Client: The target is an iron-binding zinc finger CDGSH type domain-containing protein: MSKVQIKVMDNGSFRVTGDVELIDADGNKFETKPTFSLCRCGQSQKMPFCDGNHKGKFDSCVRAAKILDEQ

The starting binder is an antibody Fv: VH: QVQLQESGAGLVKPSETLSLTCGVAGGSISGQVWSWIRQPPGKGLEWIGEIYDSRRTSYNPSLKSRVTISVDTSKSQFSLKLSSVTAADTAVYYCARIDTEESFGLPFDYWGQGTLVTVSS VL: DIQMTQSPSILSASVGDRVTITCRASQSTLSRLAWYQQKPGKAPTLVIYDADDLASGVPSRFSGTESGTEFTLTISSLQPDDFATYYCQQSWELPYTFGQGTKLEIK

Predicted starting complex, target first:
């Protein structure tokens, strides 16, 4: 019930919802909200967080393979 | 479609605790971020705080630890308690949900209708 | 805290006018900027999210822009239903903060 969800937004970020720790390579924690967005396009000027630079520049729609198992 | 409804006493005496409840219908209360926002009569909006999944809270520092927000999942409700109230706490109080479906900006997409709480002796 | 400053405080306009309301943030919001419409005695309703995205069910005459820390809400051809108070709000940094509001009145 309290599982962390990471939603892969169409043409956008990874949206994380849940009680998680985001840490850097040295183990230091970022300050995060219960819901936050991580850059997926690689163009954010405020890495690791999304800053809107994906708009109009990033085409990526990803779906899980669950439907393929029903064939 | 989520529907929110505030309830609680509309009149609170100075120094007492303001207590409100928001009923949530048409959706799960779990896995969402719930907020309280207030508006003094004729004035602007002030964010009070939020709660995720009954444990993780964030509060506006301006309210100096007078705030407690809690969730009762069995009743599909979340609540606000504001202690040691004064006339400055007179306002319309709104409950609201953060949109996690369409946006990365976390706007408030559903609001209750609001309830006026008056602090008066 | 990020301070949000709106201008003008009151805007008088006629049906059919193009109107623009401005909001300035004291620091970057990373496009976490929303606009709300509020009519007397009612809760706010979402108009714009993510600085320039139109909320579901909102007429296309509404639009938002972002340039650095300056944001605008524009109504291209004002309708009678649009007379209300408008608030901007940032959600990048806690506490979330609102502009002081712009009352849009019939001329």
């Amino acid at each position: 019930m309290s599982k962390v969800q990471i939603k892969v937004m169409d043409n956008g970020s990874f949206r994380v919802t849940g009680d998680v720790e985001l840490i850097d390579a040295d183990g230091n924690k970022f300050e995060t909200k219960p819901t936050f967005s991580l850059c997926r396009c690689g163009q954010s000027q405020k890495m690791p967080f999304c800053d809107g630079n994906h708009k109009g520049k990033f085409d990526s729609c990803v779906r899980a393979a669950k439907i393929l198992d029903e064939q | 479609q989520v529907q929110l409804q505030e309830s609680g006493a509309g009149l609170v005496k100075p120094s007492e605790t303001l207590s409100l409840t928001c009923g949530v219908a048409g959706g799960s209360i779990s896995g969402q971020v719930w907020s309280w926002i207030r508006q003094p009569p004729g004035k602007g909006l002030e964010w009070i705080g939020e709660i995720y999944d009954s444990r993780r809270t964030s509060y506006n520092p301006s309210l100096k630890s007078r705030v407690t927000i809690s969730v009762d999942t069995s009743k599909s409700q979340f609540s606000l308690k504001l202690s040691s109230v004064t006339a400055a706490d007179t306002a319309v109080y709104y409950c609201a949900r953060i949109d996690t479906e369409e946006s990365f900006g976390l706007p408030f997409d559903y609001w209750g209708q609001g309830t006026l709480v008056t602090v008066s002796s | 805290d990020i301070q949000m400053t709106q201008s003008p405080s009151i805007l008088s306009a006629s049906v059919g006018d193009r109107v623009t309301i401005t909001c300035r943030a004291s620091q970057s919001t990373l496009s976490r900027l929303a606009w709300y419409q509020q009519k007397p005695g009612k809760a706010p309703t979402l108009v714009i999210y993510d600085a320039d995205d139109l909320a579901s069910g909102v007429p296309s005459r509404f639009s938002g822009t972002e340039s650095g820390t300056e944001f605008t809400l524009t109504i291209s051809s004002l309708q009678p239903d649009d007379f209300a108070t408008y608030y901007c709000q940032q959600s990048w940094e806690l506490p979330y903060t609102f502009g002081q509001g712009t009352k849009l009145e019939i001329k």

How does it sit?

Consultant: It has no reliably predicted placement. The structures and binding effects here, however plausible, are computed rather than measured. Binder residues carry HC (heavy chain) or LC (light chain), and unprefixed residues are the target's. Numbering is sequential along each chain.

Client: Which way does affinity move with HC Asp53Arg and HC Leu106Val?

Consultant: Downward, by prediction, so the start remains the parent, our running best. The swaps reverse a CDR-H2 charge and shorten a CDR-H3 side chain, but neither design has a dependable pose to explain the drop.

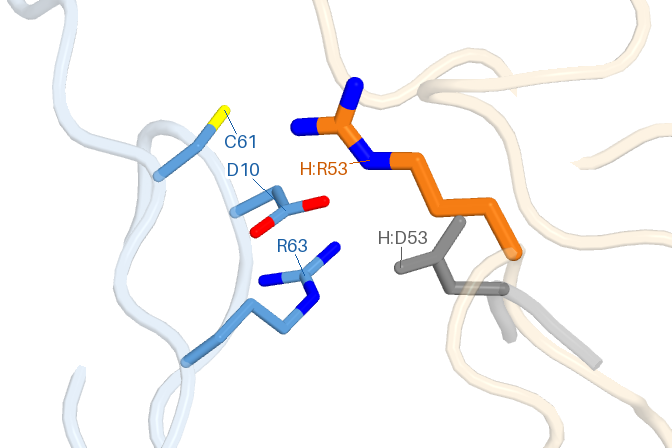
HC Asp53Arg, with the old binder overlaid on the new pose, shows the old side chain gray, the new orange, and target Asp10, Cys61 and Arg63 blue. These views use one predicted model apiece and draw its polar contacts as dashes; the description keeps to bonds found in a majority of the models.

Client: Does LC Leu94Tyr improve binding, or is it a liability?

Consultant: It improves predicted binding and joins the parent. A credible pose emerges, with this CDR-L3 tyrosine against Lys33. Its ring probably offers a broad surface for the lysine's hydrocarbon stem.

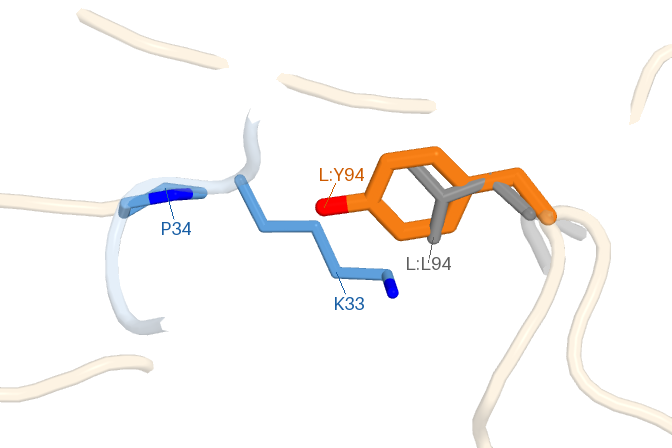
LC Leu94Tyr with target Lys33 and Pro34.

Client: Is binding gained or reduced with LC Tyr96His?

Consultant: Reduced, in the model. This CDR-L3 tyrosine also rests against Lys33, and with histidine the pose becomes uncertain. A smaller, more polar ring may support the lysine poorly.

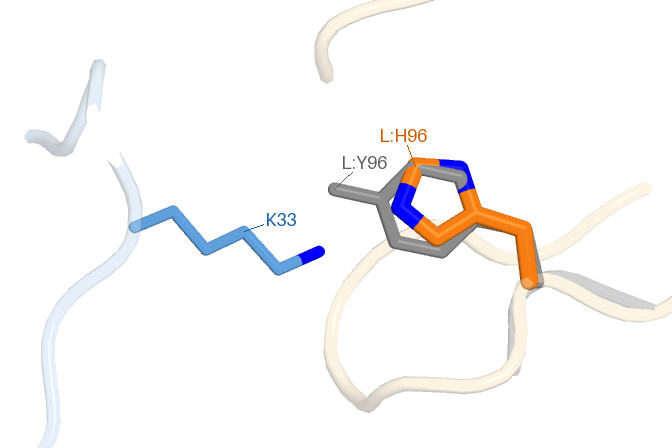
LC Tyr96His with target Lys33.

Client: Where does LC Ser91Glu take affinity?

Consultant: Downward, as computed. The CDR-L3 serine only grazes Lys33, and glutamate leaves no trustworthy placement. Despite the lysine's opposite charge, there may be too little room.

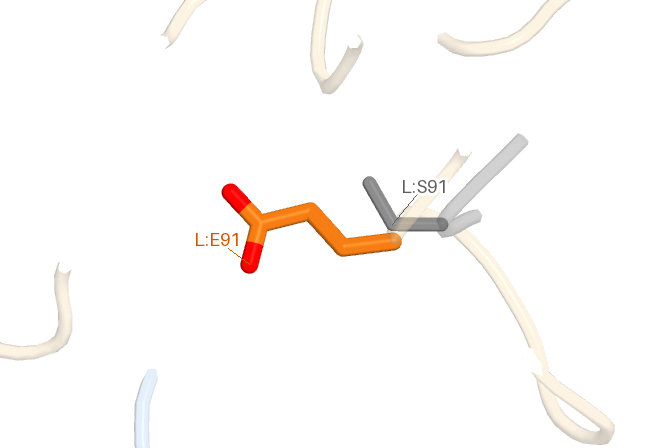
LC Ser91Glu, with no target residue close enough to draw.

Client: Do HC Tyr52Gln and HC Thr100Gln help or hurt?

Consultant: They hurt predicted binding badly. In the parent, the CDR-H2 tyrosine covers Thr17, Gly18, Asp19 and Pro34, while the CDR-H3 threonine meets Thr35 and makes a backbone hydrogen bond with Arg15. The variant has no clear pose, and neither swap can be blamed alone.

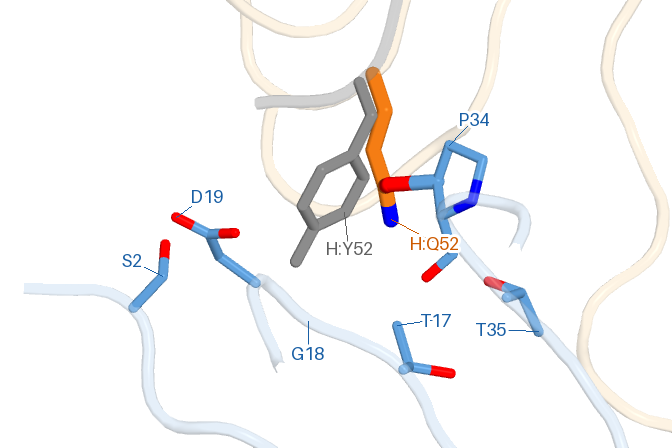
HC Tyr52Gln with target Ser2, Thr17, Gly18, Asp19, Pro34 and Thr35.

Client: Is binding gained or reduced with HC Phe104His and LC Asp50Glu?

Consultant: Reduced, the prediction says. The CDR-H3 phenylalanine lies against Cys50, Gly52, His54 and Lys55, and the CDR-L2 aspartate has a backbone hydrogen bond with Lys55. Placement becomes doubtful afterward, perhaps through lost nonpolar packing, though this step cannot separate the swaps.

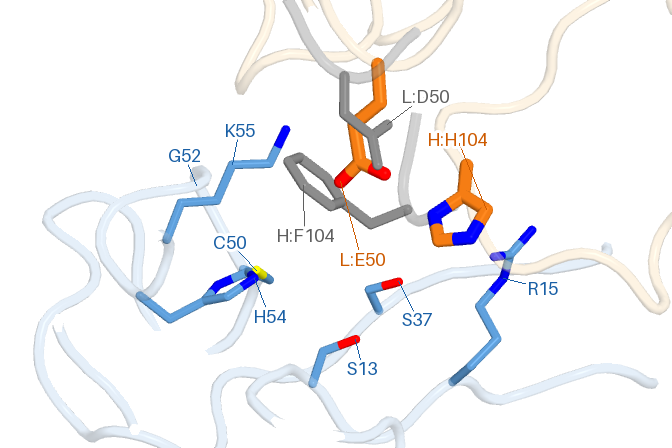
HC Phe104His and LC Asp50Glu with target Cys50, Gly52, His54 and Lys55.

Client: Which direction does affinity move with HC Leu106Asn?

Consultant: Sharply upward in the model, making this the parent. The CDR-H3 leucine simply leans on Thr35, whereas asparagine hydrogen-bonds to Arg15 and the Thr35 backbone, so an amide seems to suit this polar patch. HC Val33 also reaches Thr35, HC Phe104 gains a backbone bond with Ser37, and HC Thr100 trades its Arg15 bond for packing.

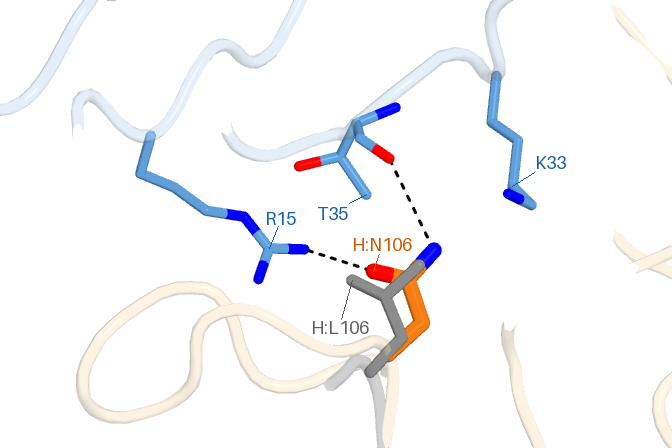
HC Leu106Asn with target Arg15, Lys33 and Thr35.

Client: Is HC Thr100Gly an improvement or a liability?

Consultant: A large predicted liability. Threonine fits against Arg15 and Thr35, while glycine merely brushes Arg15. HC Val33 loses Thr35, and HC Arg55 loses Met1. Removing the side chain probably leaves a gap and loosens the loop.

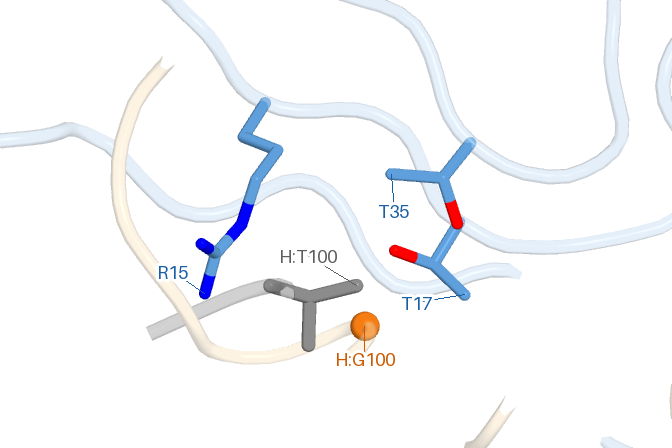
HC Thr100Gly with target Arg15, Thr17 and Thr35.

Client: Do we gain or lose binding with HC Asp99Ile?

Consultant: We lose it, by prediction. Either CDR-H3 residue only skims Arg15. HC Tyr52 gains contact with Asp19 and HC Val33 loses Thr35, so the contacts offer no clear explanation.

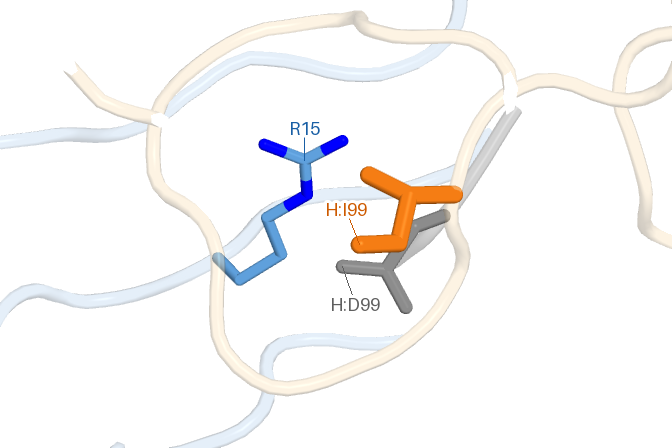
HC Asp99Ile with target Arg15.

Client: Which way does affinity go with LC Asp50Val and LC Tyr94Trp?

Consultant: Steeply downward, as modelled. The aspartate's backbone bond with Lys55 and the tyrosine's packing against Lys33 give way to an unresolved pose. Lost charge, added bulk or both could be responsible.

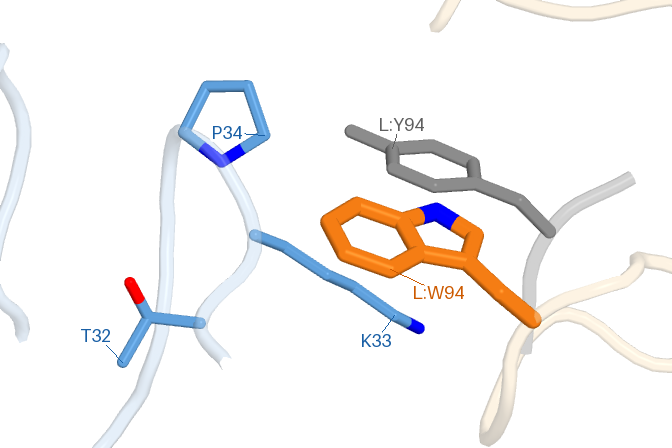
LC Tyr94Trp with target Thr32, Lys33 and Pro34.

Client: Do HC Thr100Asp and HC Gly105Gln improve binding or impair it?

Consultant: They greatly impair computed binding. Glutamine keeps glycine's backbone bond with Arg15, but aspartate replaces threonine's packing with glancing contacts to Lys7, Arg15 and Thr17. HC Glu101 loses its Lys7 salt bridge, HC Arg55 leaves Met1, and HC Arg56 leaves Lys33. Either CDR-H3 swap could contribute.

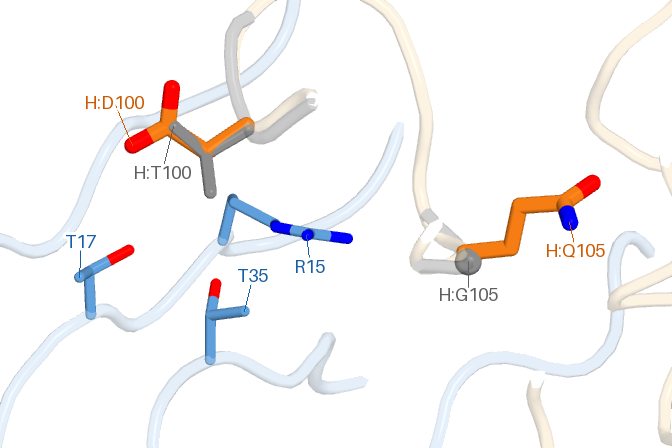
HC Thr100Asp and HC Gly105Gln with target Arg15, Thr17 and Thr35.

Client: Is binding gained or reduced with HC Arg56Leu and LC Arg32Gln?

Consultant: Gained, by prediction, and both enter the parent. In CDR-H2, arginine's Asp19 salt bridge and Thr32 backbone bond give way to leucine resting on Asp19 and Pro34. In CDR-L1, a bond to the Cys50 backbone fades to faint contact. Meanwhile, HC Ser103 gains a hydrogen bond to Arg15. Shedding positive charge may suit this lysine-rich surface, but neither swap earns the credit alone.

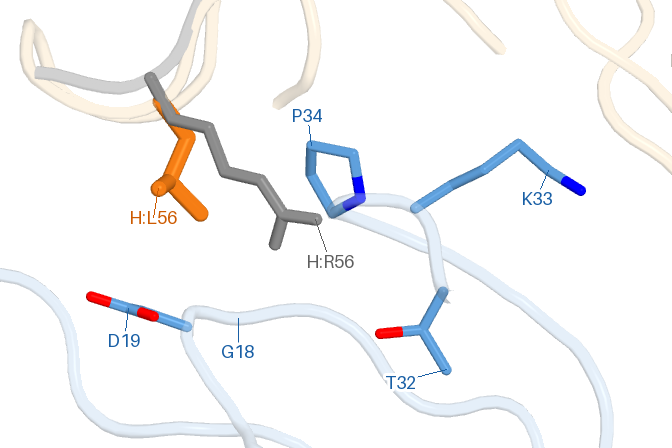
HC Arg56Leu with target Asp19, Thr32, Lys33 and Pro34.

Client: Where does affinity move with LC Ser31Gly?

Consultant: Nowhere much in the model, so the parent stays. The CDR-L1 serine's hydrogen bond to the Asp51 backbone disappears, as does HC Phe104's contact with Lys55. Both appear dispensable.

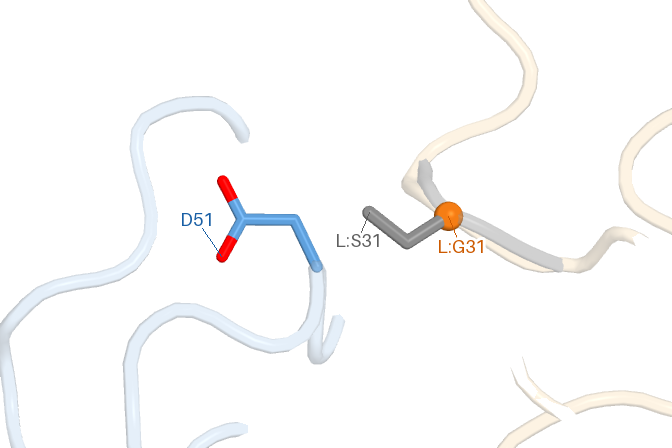
LC Ser31Gly with target Asp51.

Client: Does HC Asn106Leu help, or is it a liability?

Consultant: It's a severe predicted liability. Restoring leucine exchanges the hydrogen bonds to Arg15 and Thr35 for simple Thr35 packing, supporting the case for an amide. HC Gly31 and HC Asp53 also lose bonds with Ser2, although LC Ser91 gains one with Lys33.

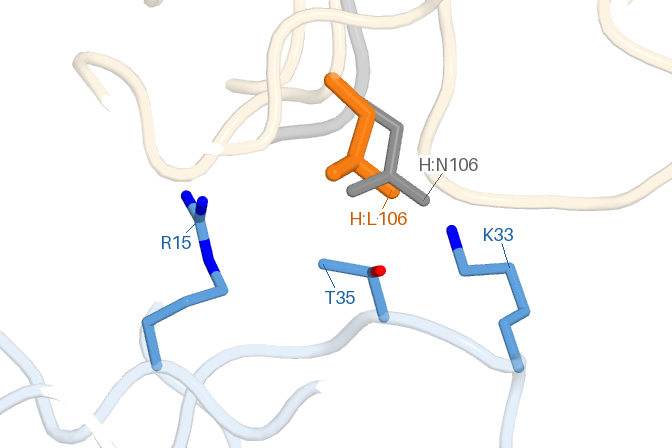
HC Asn106Leu with target Arg15, Lys33 and Thr35.

Client: Is binding gained or reduced with HC Ser103Glu?

Consultant: Greatly reduced, as computed. This CDR-H3 serine holds Arg15 through backbone and side-chain hydrogen bonds. Glutamate instead makes backbone bonds with Ser13 and Ser37, and HC Glu101 loses one with Lys7. Its length probably displaces the loop, despite a charge that complements arginine.

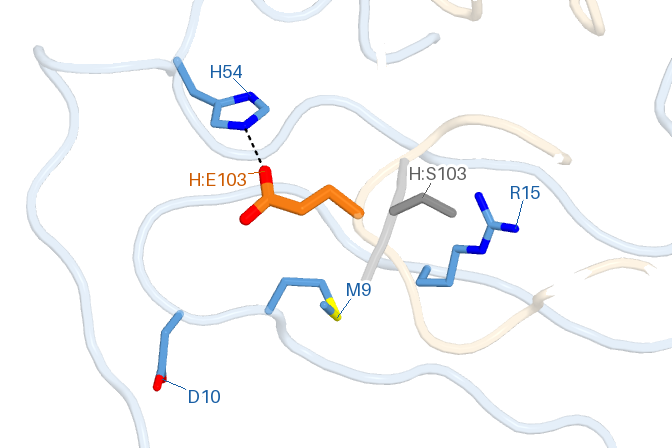
HC Ser103Glu with target Met9, Asp10, Arg15 and His54.

Client: Which direction does HC Thr100Leu send affinity?

Consultant: Downward, the model says. Leucine keeps the Thr35 contact but gives up Arg15, and HC Ser103 loses its side-chain bond there too. Compact, polar threonine seems the better fit.

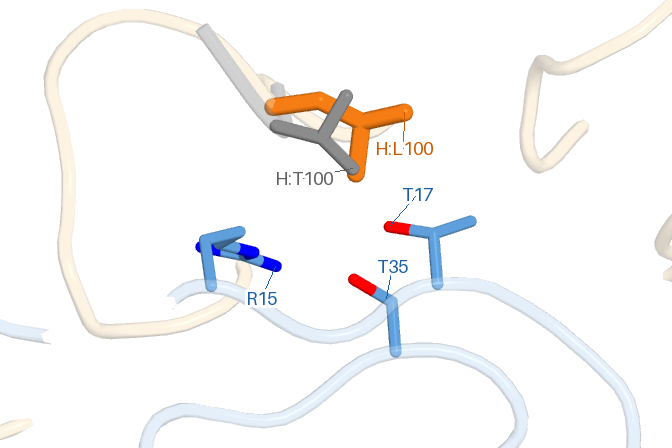
HC Thr100Leu with target Arg15, Thr17 and Thr35.

Client: Is HC Ser103Arg an improvement or a liability?

Consultant: A major liability, by prediction. The backbone bond with Arg15 survives, but the hydroxyl's bond is gone. Since glutamate also fares badly, size and hydrogen-bond geometry probably matter more than charge.

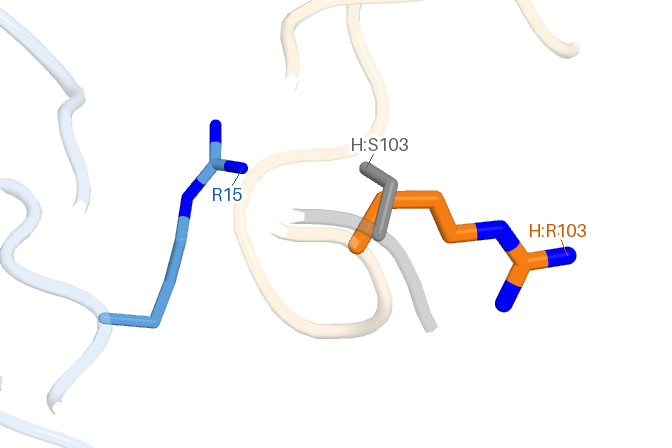
HC Ser103Arg with target Arg15.

Client: Do we gain or lose binding with HC Ile98Ala?

Consultant: Predicted binding falls heavily. The isoleucine hardly reaches Arg15 and Thr35, and alanine makes no lasting contact. Although new contacts form elsewhere, HC Thr100 and HC Ser103 each lose an Arg15 interaction, and HC Val33 loses Thr35. Isoleucine may brace CDR-H3 from within.

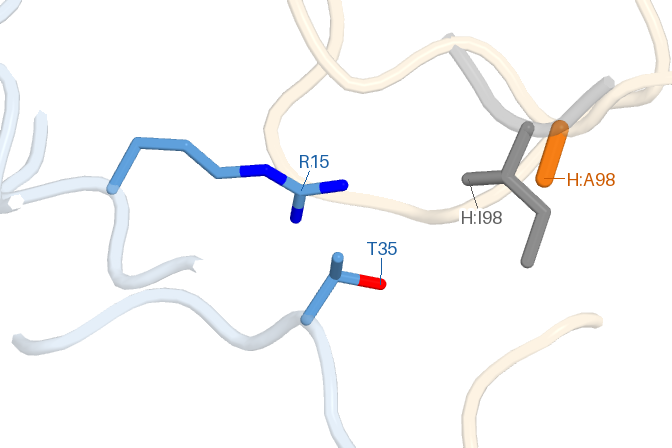
HC Ile98Ala with target Arg15 and Thr35.

Client: Which design ranks highest overall?

Consultant: The parent carrying LC Leu94Tyr, HC Leu106Asn, HC Arg56Leu and LC Arg32Gln, which is predicted to bind far better than the start: VH: QVQLQESGAGLVKPSETLSLTCGVAGGSISGQVWSWIRQPPGKGLEWIGEIYDSRLTSYNPSLKSRVTISVDTSKSQFSLKLSSVTAADTAVYYCARIDTEESFGNPFDYWGQGTLVTVSS VL: DIQMTQSPSILSASVGDRVTITCRASQSTLSQLAWYQQKPGKAPTLVIYDADDLASGVPSRFSGTESGTEFTLTISSLQPDDFATYYCQQSWEYPYTFGQGTKLEIK

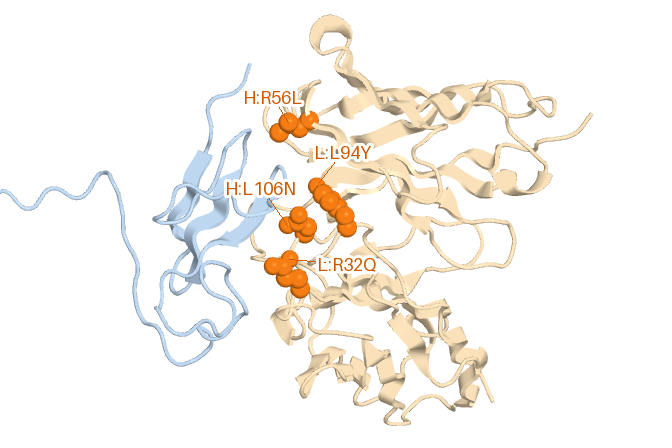
The final complex, with the target pale blue, the binder pale orange and side chains that differ from the start as orange spheres.

Client: What does this target want from a binder?

Consultant: The predictions favor a closely fitted CDR-H3 around Arg15 and Thr35. That means an amide at HC Asn106, small hydroxyl-bearing side chains at HC Thr100 and HC Ser103, and nonpolar bulk at HC Ile98. They also favor aromatic rings against Lys33, supplied by LC Tyr94 and LC Tyr96.

HC Tyr52 and HC Phe104 cover patches around Pro34 and His54 respectively, though their importance is inferred from paired swaps. Salt bridges from LC Asp52 and LC Asp53 to Lys55, and from HC Arg55 to Asp19, are modelled but untested. Neutral HC Leu56 and LC Gln32 are favored together over arginines.

The predictions argue against long charged side chains at HC Ser103, leucine in place of the polar residues facing Arg15, and trimming HC Thr100 or HC Ile98. They also discourage adding glutamate merely because a target lysine or arginine is nearby, since fit appears to count for more than opposite charge.